The target was the phasin protein of Insolitispirillum peregrinum, with this sequence: MSDIDLQDLSKAELIALIQRNIPFFRPTHLLEVRINTLERKATAAFDAYVCASKRSRDAAQPLQQAWAAFRSEGSPAALETATKKQLEWDTAHTEANKHYAQYTRLENAAHQLRTKLLTL

The starting binder was a nanobody, numbered sequentially along its chain: QVQLVESGGGSVQAGGSLRLSCAASGYGYKIEVMGWFRQAPGKEREGVAALVPRNGDTYYADSVKGRFTVSLDNAKNTVYLQMNSLKPEDTALYYCAAVALPKGDTNADALKTYWGQGTQVTVSA

Folding the sequences together gives this model.
Amino acid sequence: MSDIDLQDLSKAELIALIQRNIPFFRPTHLLEVRINTLERKATAAFDAYVCASKRSRDAAQPLQQAWAAFRSEGSPAALETATKKQLEWDTAHTEANKHYAQYTRLENAAHQLRTKLLTL
Amino acid sequence: QVQLVESGGGSVQAGGSLRLSCAASGYGYKIEVMGWFRQAPGKEREGVAALVPRNGDTYYADSVKGRFTVSLDNAKNTVYLQMNSLKPEDTALYYCAAVALPKGDTNADALKTYWGQGTQVTVSA
């Protein structure tokens, strides 16, 4: 059993928890607390992914329009605008990918612990 | 600062080909877009082609699409413009451009455009 969930408690807090809750201080309870924490963090990561993904989608049409202006008008200002929109889209896209990867890692960790819970 | 040096200009008959090069150098900047512009006498400078180094995307002015190709050699920090099927109306001074940020900066308001000195392309009938 990992002691990770207990690392944030002071020694006095840990002793008090054990003394008051010995019938409930089981490996399954500690795993359930860790699973719930991972799933809550996974939900937050997914929500952040949804927000960043929306920014990426919303940036797509302005980006396309900026490059269309460069192709048709070709001014130096059109190139700068297209570059600015390109940077904005790339930033939102990268952010969305980071949040989705974090969601996947947290969901996989929670799944592994749920599998372990079934063996106790 | 970003410094840009063009080469490869010259004279050619209509239907011919030329390849321009633009070598980029400088400390402390990341180039977000590289492009080619041209300016004929009495006209405003106009965009010809652009390339996004991060993903390799390319964009072409409608007047050159299918005839010109922009490419990048990352190892040499050099962008090329292959110009095929040249027409007299392609005669112009060709400029390399780079739109860049200071390294570590992600704010689009810090983007700055750098220009080369230009290389002449002359296409005779």

All structures and binding effects described here are model predictions, and none is an experimental finding.

Given V33->Q + A97->F + A108->Y + L111->Y, the binder was predicted to bind far worse. No reliable pose emerged, so only the old contacts were informative. V33 in CDR1 had rested against the target's W67, L79 and T83, while in CDR3 A97 had grazed L79, A108 had met K84 and L111 had covered T83 and K84. Every replacement was bulkier, which suggested crowding, though no single mutation could be blamed.

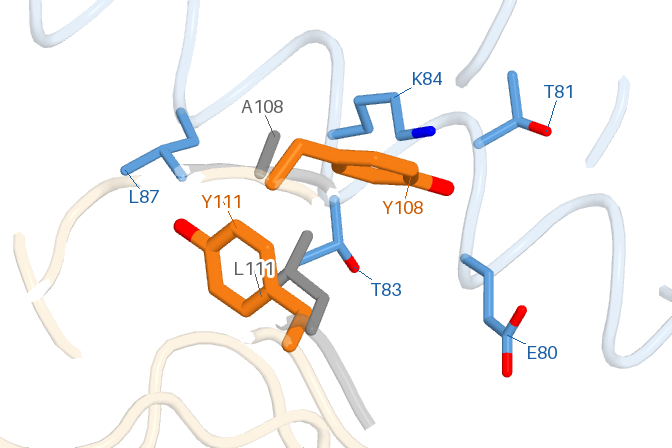
A108->Y and L111->Y overlaid on the parent pose near target E80, T83, K84 and L87, with old side chains gray, new ones orange and target residues blue. The close-ups each come from a single predicted structure, whose polar contacts are dashed; the text goes by what most predictions agree on, which may be fewer bonds.

Predicted binding with R54->G + L101->I + D105->N + A108->P worsened sharply, again without a dependable pose. The binder's R54, in CDR2, had formed a salt bridge with target D90, which glycine cannot do. L101 and A108 had lain against the target's L87 and K84, and D105 had made no lasting contact. The missing arginine was a natural suspect, but this candidate did not isolate it.

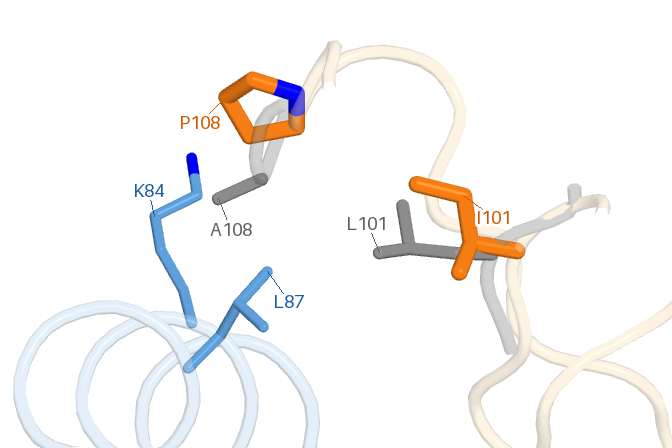
A108->P and L101->I overlaid on the parent pose beside target K84 and L87.

For V99->T, predicted binding improved over the starting design. Threonine has nearly the shape of valine, and at this CDR3 position it kept the packing against target L79 and T83 while adding a hydrogen bond to T83. The binder's E32 also came to rest on T83 and L87. Either change could have contributed, and this candidate became the parent sequence.

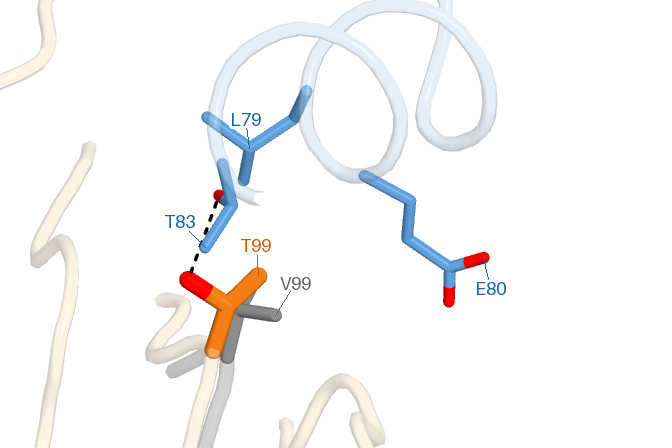
V99->T with target L79, E80 and T83.

Following V33->H, the binder was expected to bind much more weakly. In the parent sequence, valine sat against the target's W67 and T83, whereas the histidine variant could not be placed with confidence. I inferred that a larger, more polar side chain fitted this spot poorly, which would also apply to the glutamine tried there earlier.

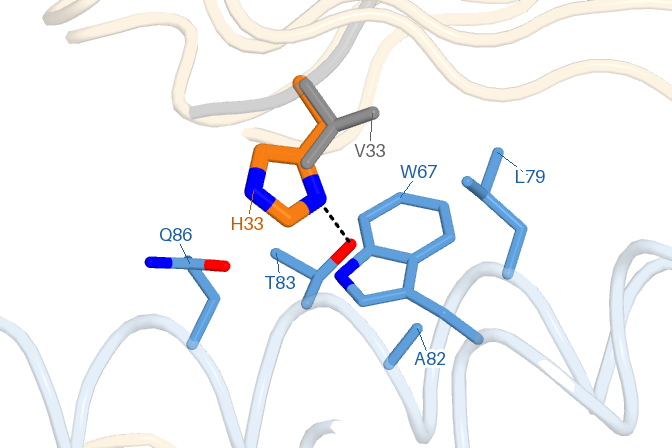
V33->H among target W67, L79, T83 and Q86.

For R54->G alone, the predicted outcome was a large loss of affinity. The arginine had packed against target D90, paired with its charge and donated a hydrogen bond to T94. Glycine held no contact there, and the binder's E32 also slipped off target L87. The long, positive side chain appeared to anchor this end of the site, and its removal may have been enough to explain the earlier candidate that lacked it.

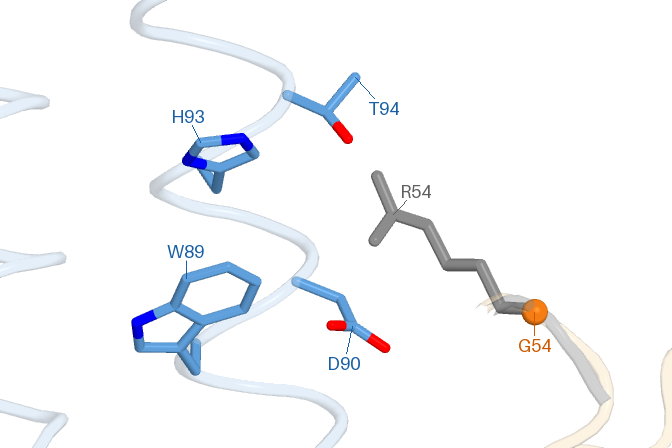
R54->G facing target W89, D90, H93 and T94.

With T99->P, the binder seemed likely to bind about as well as before. Proline still lay against target L79 and T83 but lost the hydrogen bond, and the binder's Y59 lost touch with target F70. That hydrogen bond was evidently dispensable, so it was probably not the whole reason threonine had outperformed valine. The parent sequence kept T99.

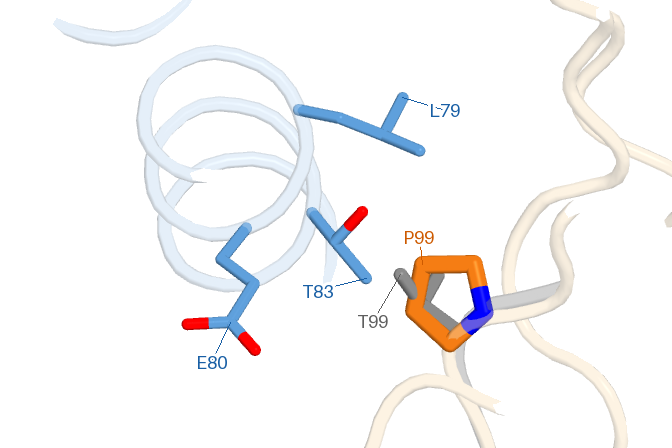
T99->P with target L79, E80 and T83.

Modelled binding with V52->L + T99->S + A108->L + L111->P fell steeply, leaving no trustworthy pose. V52 in CDR2 had contacted target W67 and Q86, and the CDR3 residues had covered L79, T83 and K84. The mutations added bulk at 52 and 108, removed a methyl group at 99 and constrained the backbone at 111. Any of these could have spoiled the fit.

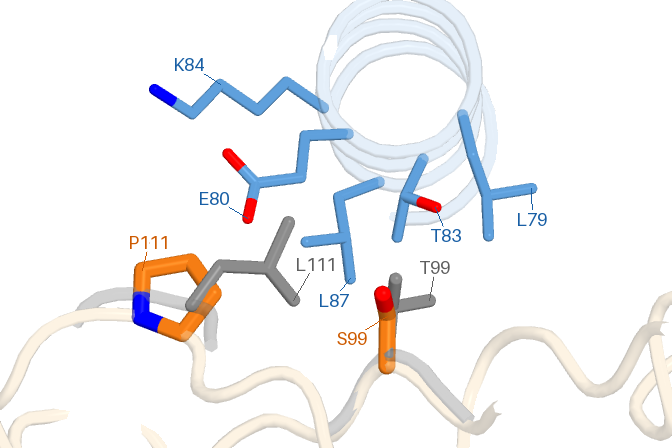
L111->P and T99->S overlaid on the parent pose near target L79, T83, K84 and L87.

For P102->R, predicted binding was essentially unchanged relative to the parent sequence. Neither side chain at this CDR3 position steadily engaged the target. Nearby, the binder's D109 regained a salt bridge to target K84 that the starting design had made, while L101 left L87 and L111 left K84. Those shifts may have offset each other, and the mutation was not kept.

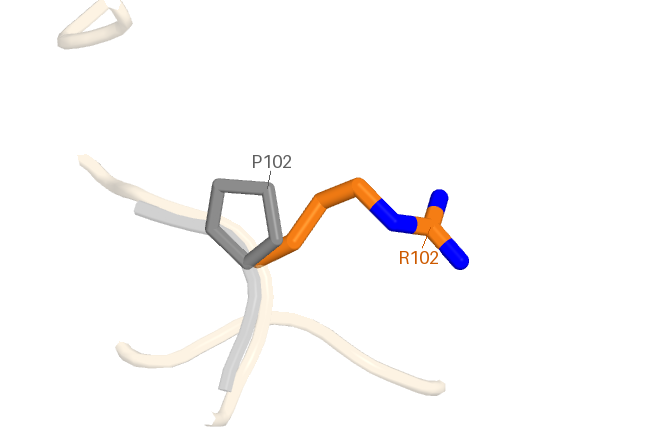
P102->R, with no target residue close enough to be drawn.

Following R54->E + Y59->F + T99->G + L101->M, the binder was computed to bind far more weakly, and its position on the target was uncertain. Glutamate put a negative charge where arginine had paired with target D90, so repulsion was plausible. However, glycine also removed the side chain that met L79 and T83, and the binder's contacts with W67 and F70 through Y59, and with L87 through L101, may have suffered too.

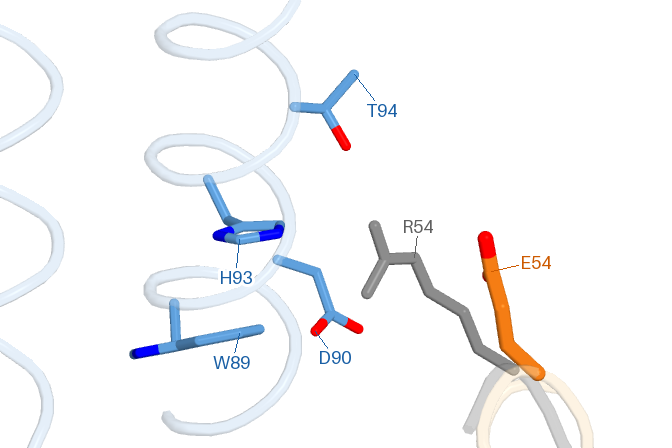
R54->E overlaid on the parent pose near target W89, D90, H93 and T94.

For A50->N + Y59->N + L101->Y + T113->Y, the prediction was a large loss of affinity, with no convincing pose. A50 and Y59 in CDR2 had both lain against the target's W67 and F70, an aromatic surface that polar asparagines would probably cover poorly. In CDR3, bulky tyrosines replaced the leucine on target L87 and the threonine hydrogen-bonded to E80. These effects could not be separated.

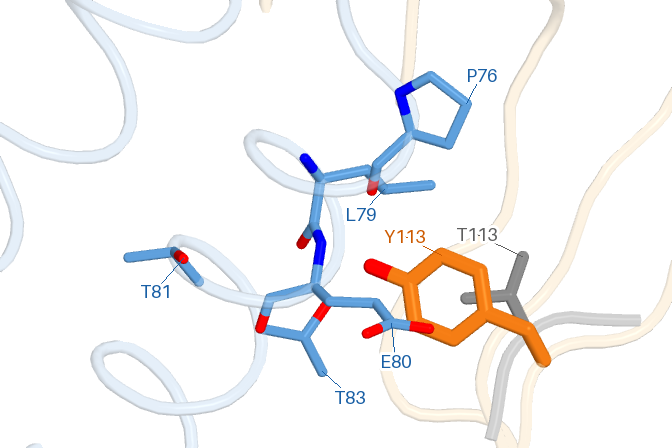
T113->Y overlaid on the parent pose near target P76, L79, E80 and T83.

Given A108->V, the binder was expected to bind much as it had. Valine kept the contact with target K84 and also reached L87, while the binder's T113 settled against E80. There seemed to be room for a slightly larger side chain, but the extra packing brought no clear benefit, so alanine stayed.

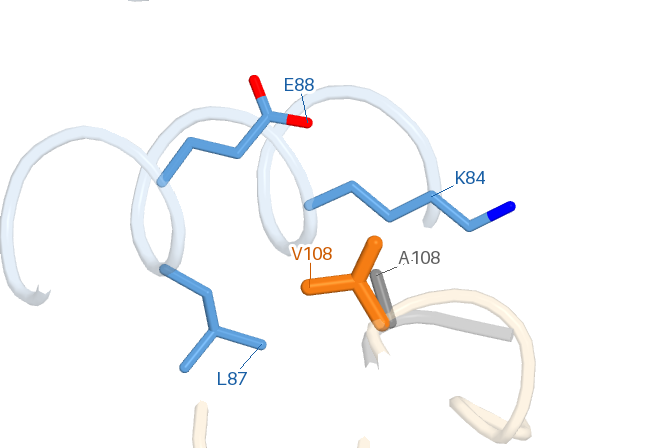
A108->V beside target K84, L87 and E88.

Predicted binding with E32->I + T99->I + L101->I + N107->D improved. In CDR1, E32 had touched target T83 and L87 but held its negative charge close to D90. Isoleucine removed that likely repulsion and packed against T83 and Q86. I99 gave up the hydrogen bond to T83 while spanning L79, E80 and T83, I101 stayed on L87, and D107 only brushed it. The binder's T106 also gained contact with target T91, as did L111 with L87. Charge relief and broader packing were reasonable explanations, but the credit belonged to the set, which became the new parent sequence.

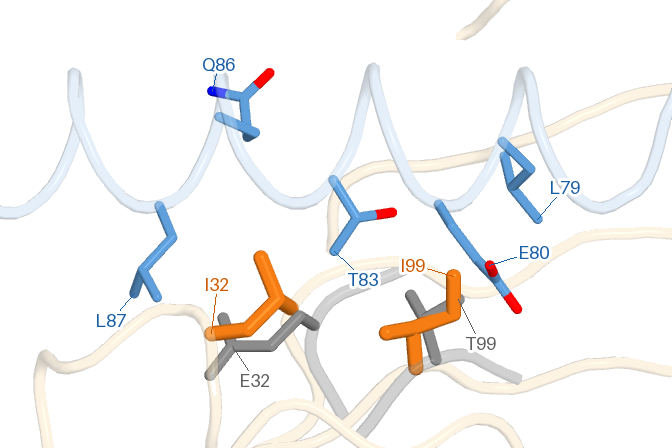
T99->I and E32->I along target L79, E80, T83, Q86 and L87.

For I32->T, computed binding remained level with the new parent sequence. Threonine kept the contact with target T83 and let go of Q86. Since both residues are uncharged and branch close to the backbone, I inferred that shedding glutamate's charge might have mattered more than reaching Q86, although that was never tested alone. I32 was retained.

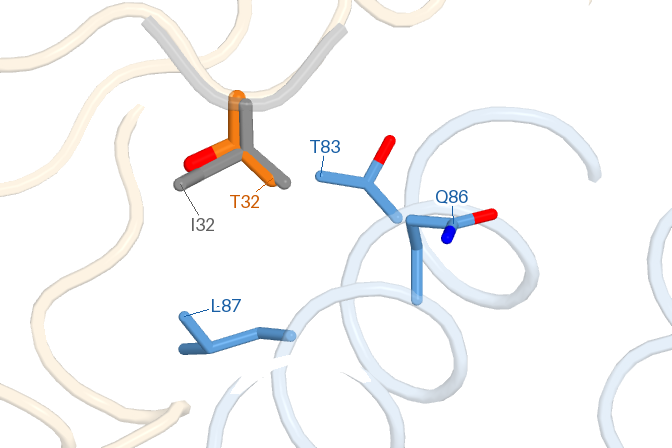
I32->T next to target T83, Q86 and L87.

Following I32->F + V33->G + V52->Q + Y59->P, the binder was predicted to bind much more weakly and had no well-defined pose. Glycine and proline removed much of the binder's cover for target W67, along with packing on L79 and T83 from V33 and on F70 from Y59. Larger side chains also replaced I32 and V52, both of which had touched target Q86. Gaps and crowding were both possible causes.

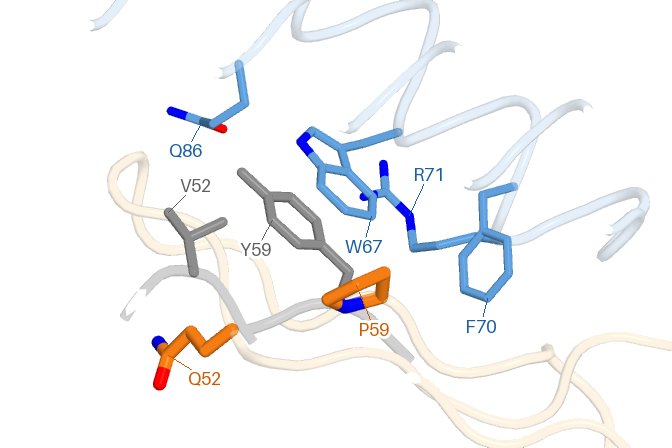
Y59->P and V52->Q overlaid on the parent pose near target W67, F70, R71 and Q86.

For Y59->W + I99->T + A108->V + T113->M, the modelled outcome was a loss of affinity. W59 stayed on target W67 but exchanged F70 for R71. T99 recovered its hydrogen bond to T83 and lost L79 and E80, while M113 traded the hydrogen bond to E80 for packing on P76, L79 and E80. V108, neutral in an earlier background, again reached L87. Elsewhere the binder's V33 left L79 and L111 left L87. The new contacts apparently did not make up for the lost ones, and the parent sequence stood.

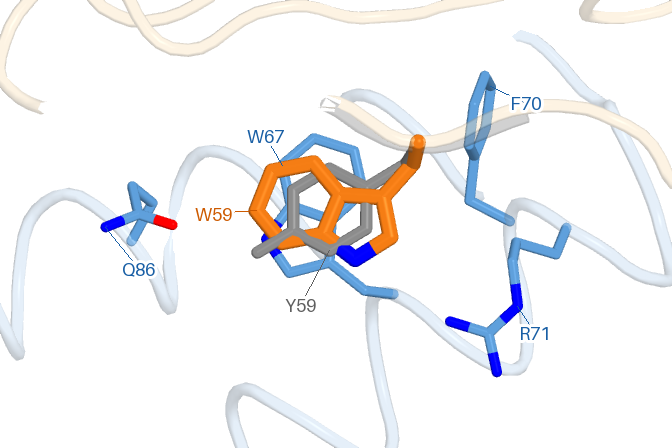
Y59->W among target W67, F70, R71 and Q86.

With I101->L + T106->S + D107->I + T113->D, the binder appeared likely to bind far worse. L101 still met target L87 and I107 still only skimmed it. However, S106 lost the contact with T91, D113 lost the hydrogen bond to E80, and the binder's I32 came away from Q86. An aspartate near that target glutamate would be expected to repel it, although the candidate did not single out that cause.

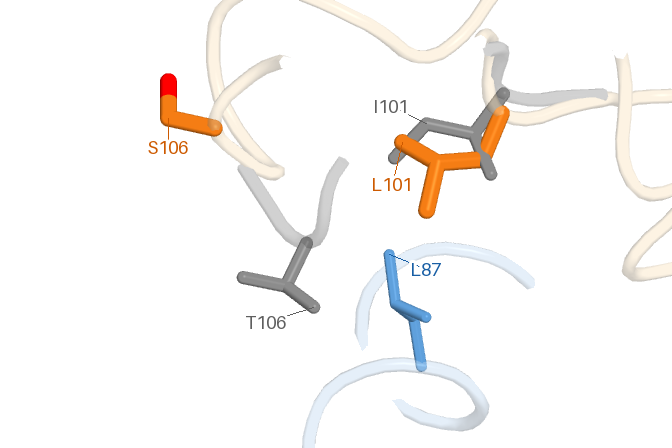
T106->S and I101->L near target L87, with the parent overlaid on the candidate's pose.

The best design overall carried E32->I + V99->I + L101->I + N107->D, with position 99 having passed through threonine. It was predicted to bind far better than the starting nanobody, with moderate confidence in the modelled interface.

Its sequence was: QVQLVESGGGSVQAGGSLRLSCAASGYGYKIIVMGWFRQAPGKEREGVAALVPRNGDTYYADSVKGRFTVSLDNAKNTVYLQMNSLKPEDTALYYCAAIAIPKGDTDADALKTYWGQGTQVTVSA

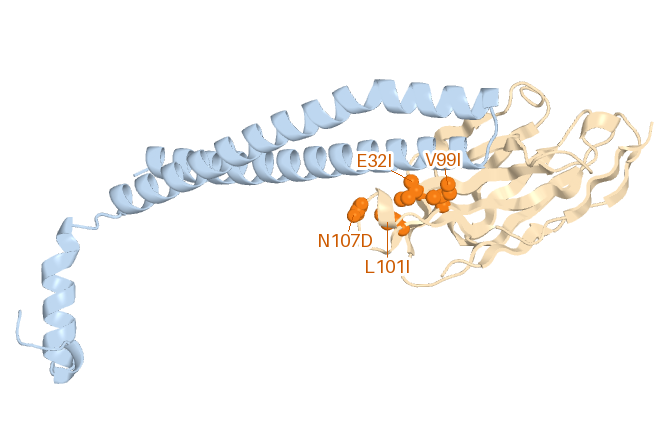
The final complex, with the target pale blue, the binder pale orange and side chains that differ from the start as orange spheres.

On this largely helical site, the predictions favored compact side chains in the middle and polar partners for the target's acidic residues. The clearest preferences were for the binder's V33, on target W67, L79 and T83, and its R54, which in the final model lay against D90 and hydrogen-bonded to T94. Position 32 accepted uncharged isoleucine or threonine against target T83. At 99, threonine and proline performed alike on L79 and T83, and isoleucine belonged to the best combination. Position 108 accepted alanine or valine beside target K84.

The other contacts were supported less directly. The binder's small A50 and aromatic Y59 covered target W67 and F70, V52 met Q86, the aliphatic I101 and L111 lay on L87, T106 touched T91, and T113 hydrogen-bonded to E80. In the framework, which was never mutated, F37 and W115 packed around target P76, and G47 made a backbone hydrogen bond with G74.

The predictions argued against a larger polar residue at binder position 33 and against removing the arginine at 54. More tentatively, since the evidence came from combined mutations, they disfavored acidic side chains near target D90 or E80, stripping the cover from W67 and F70, and adding several bulky residues along the helix at once.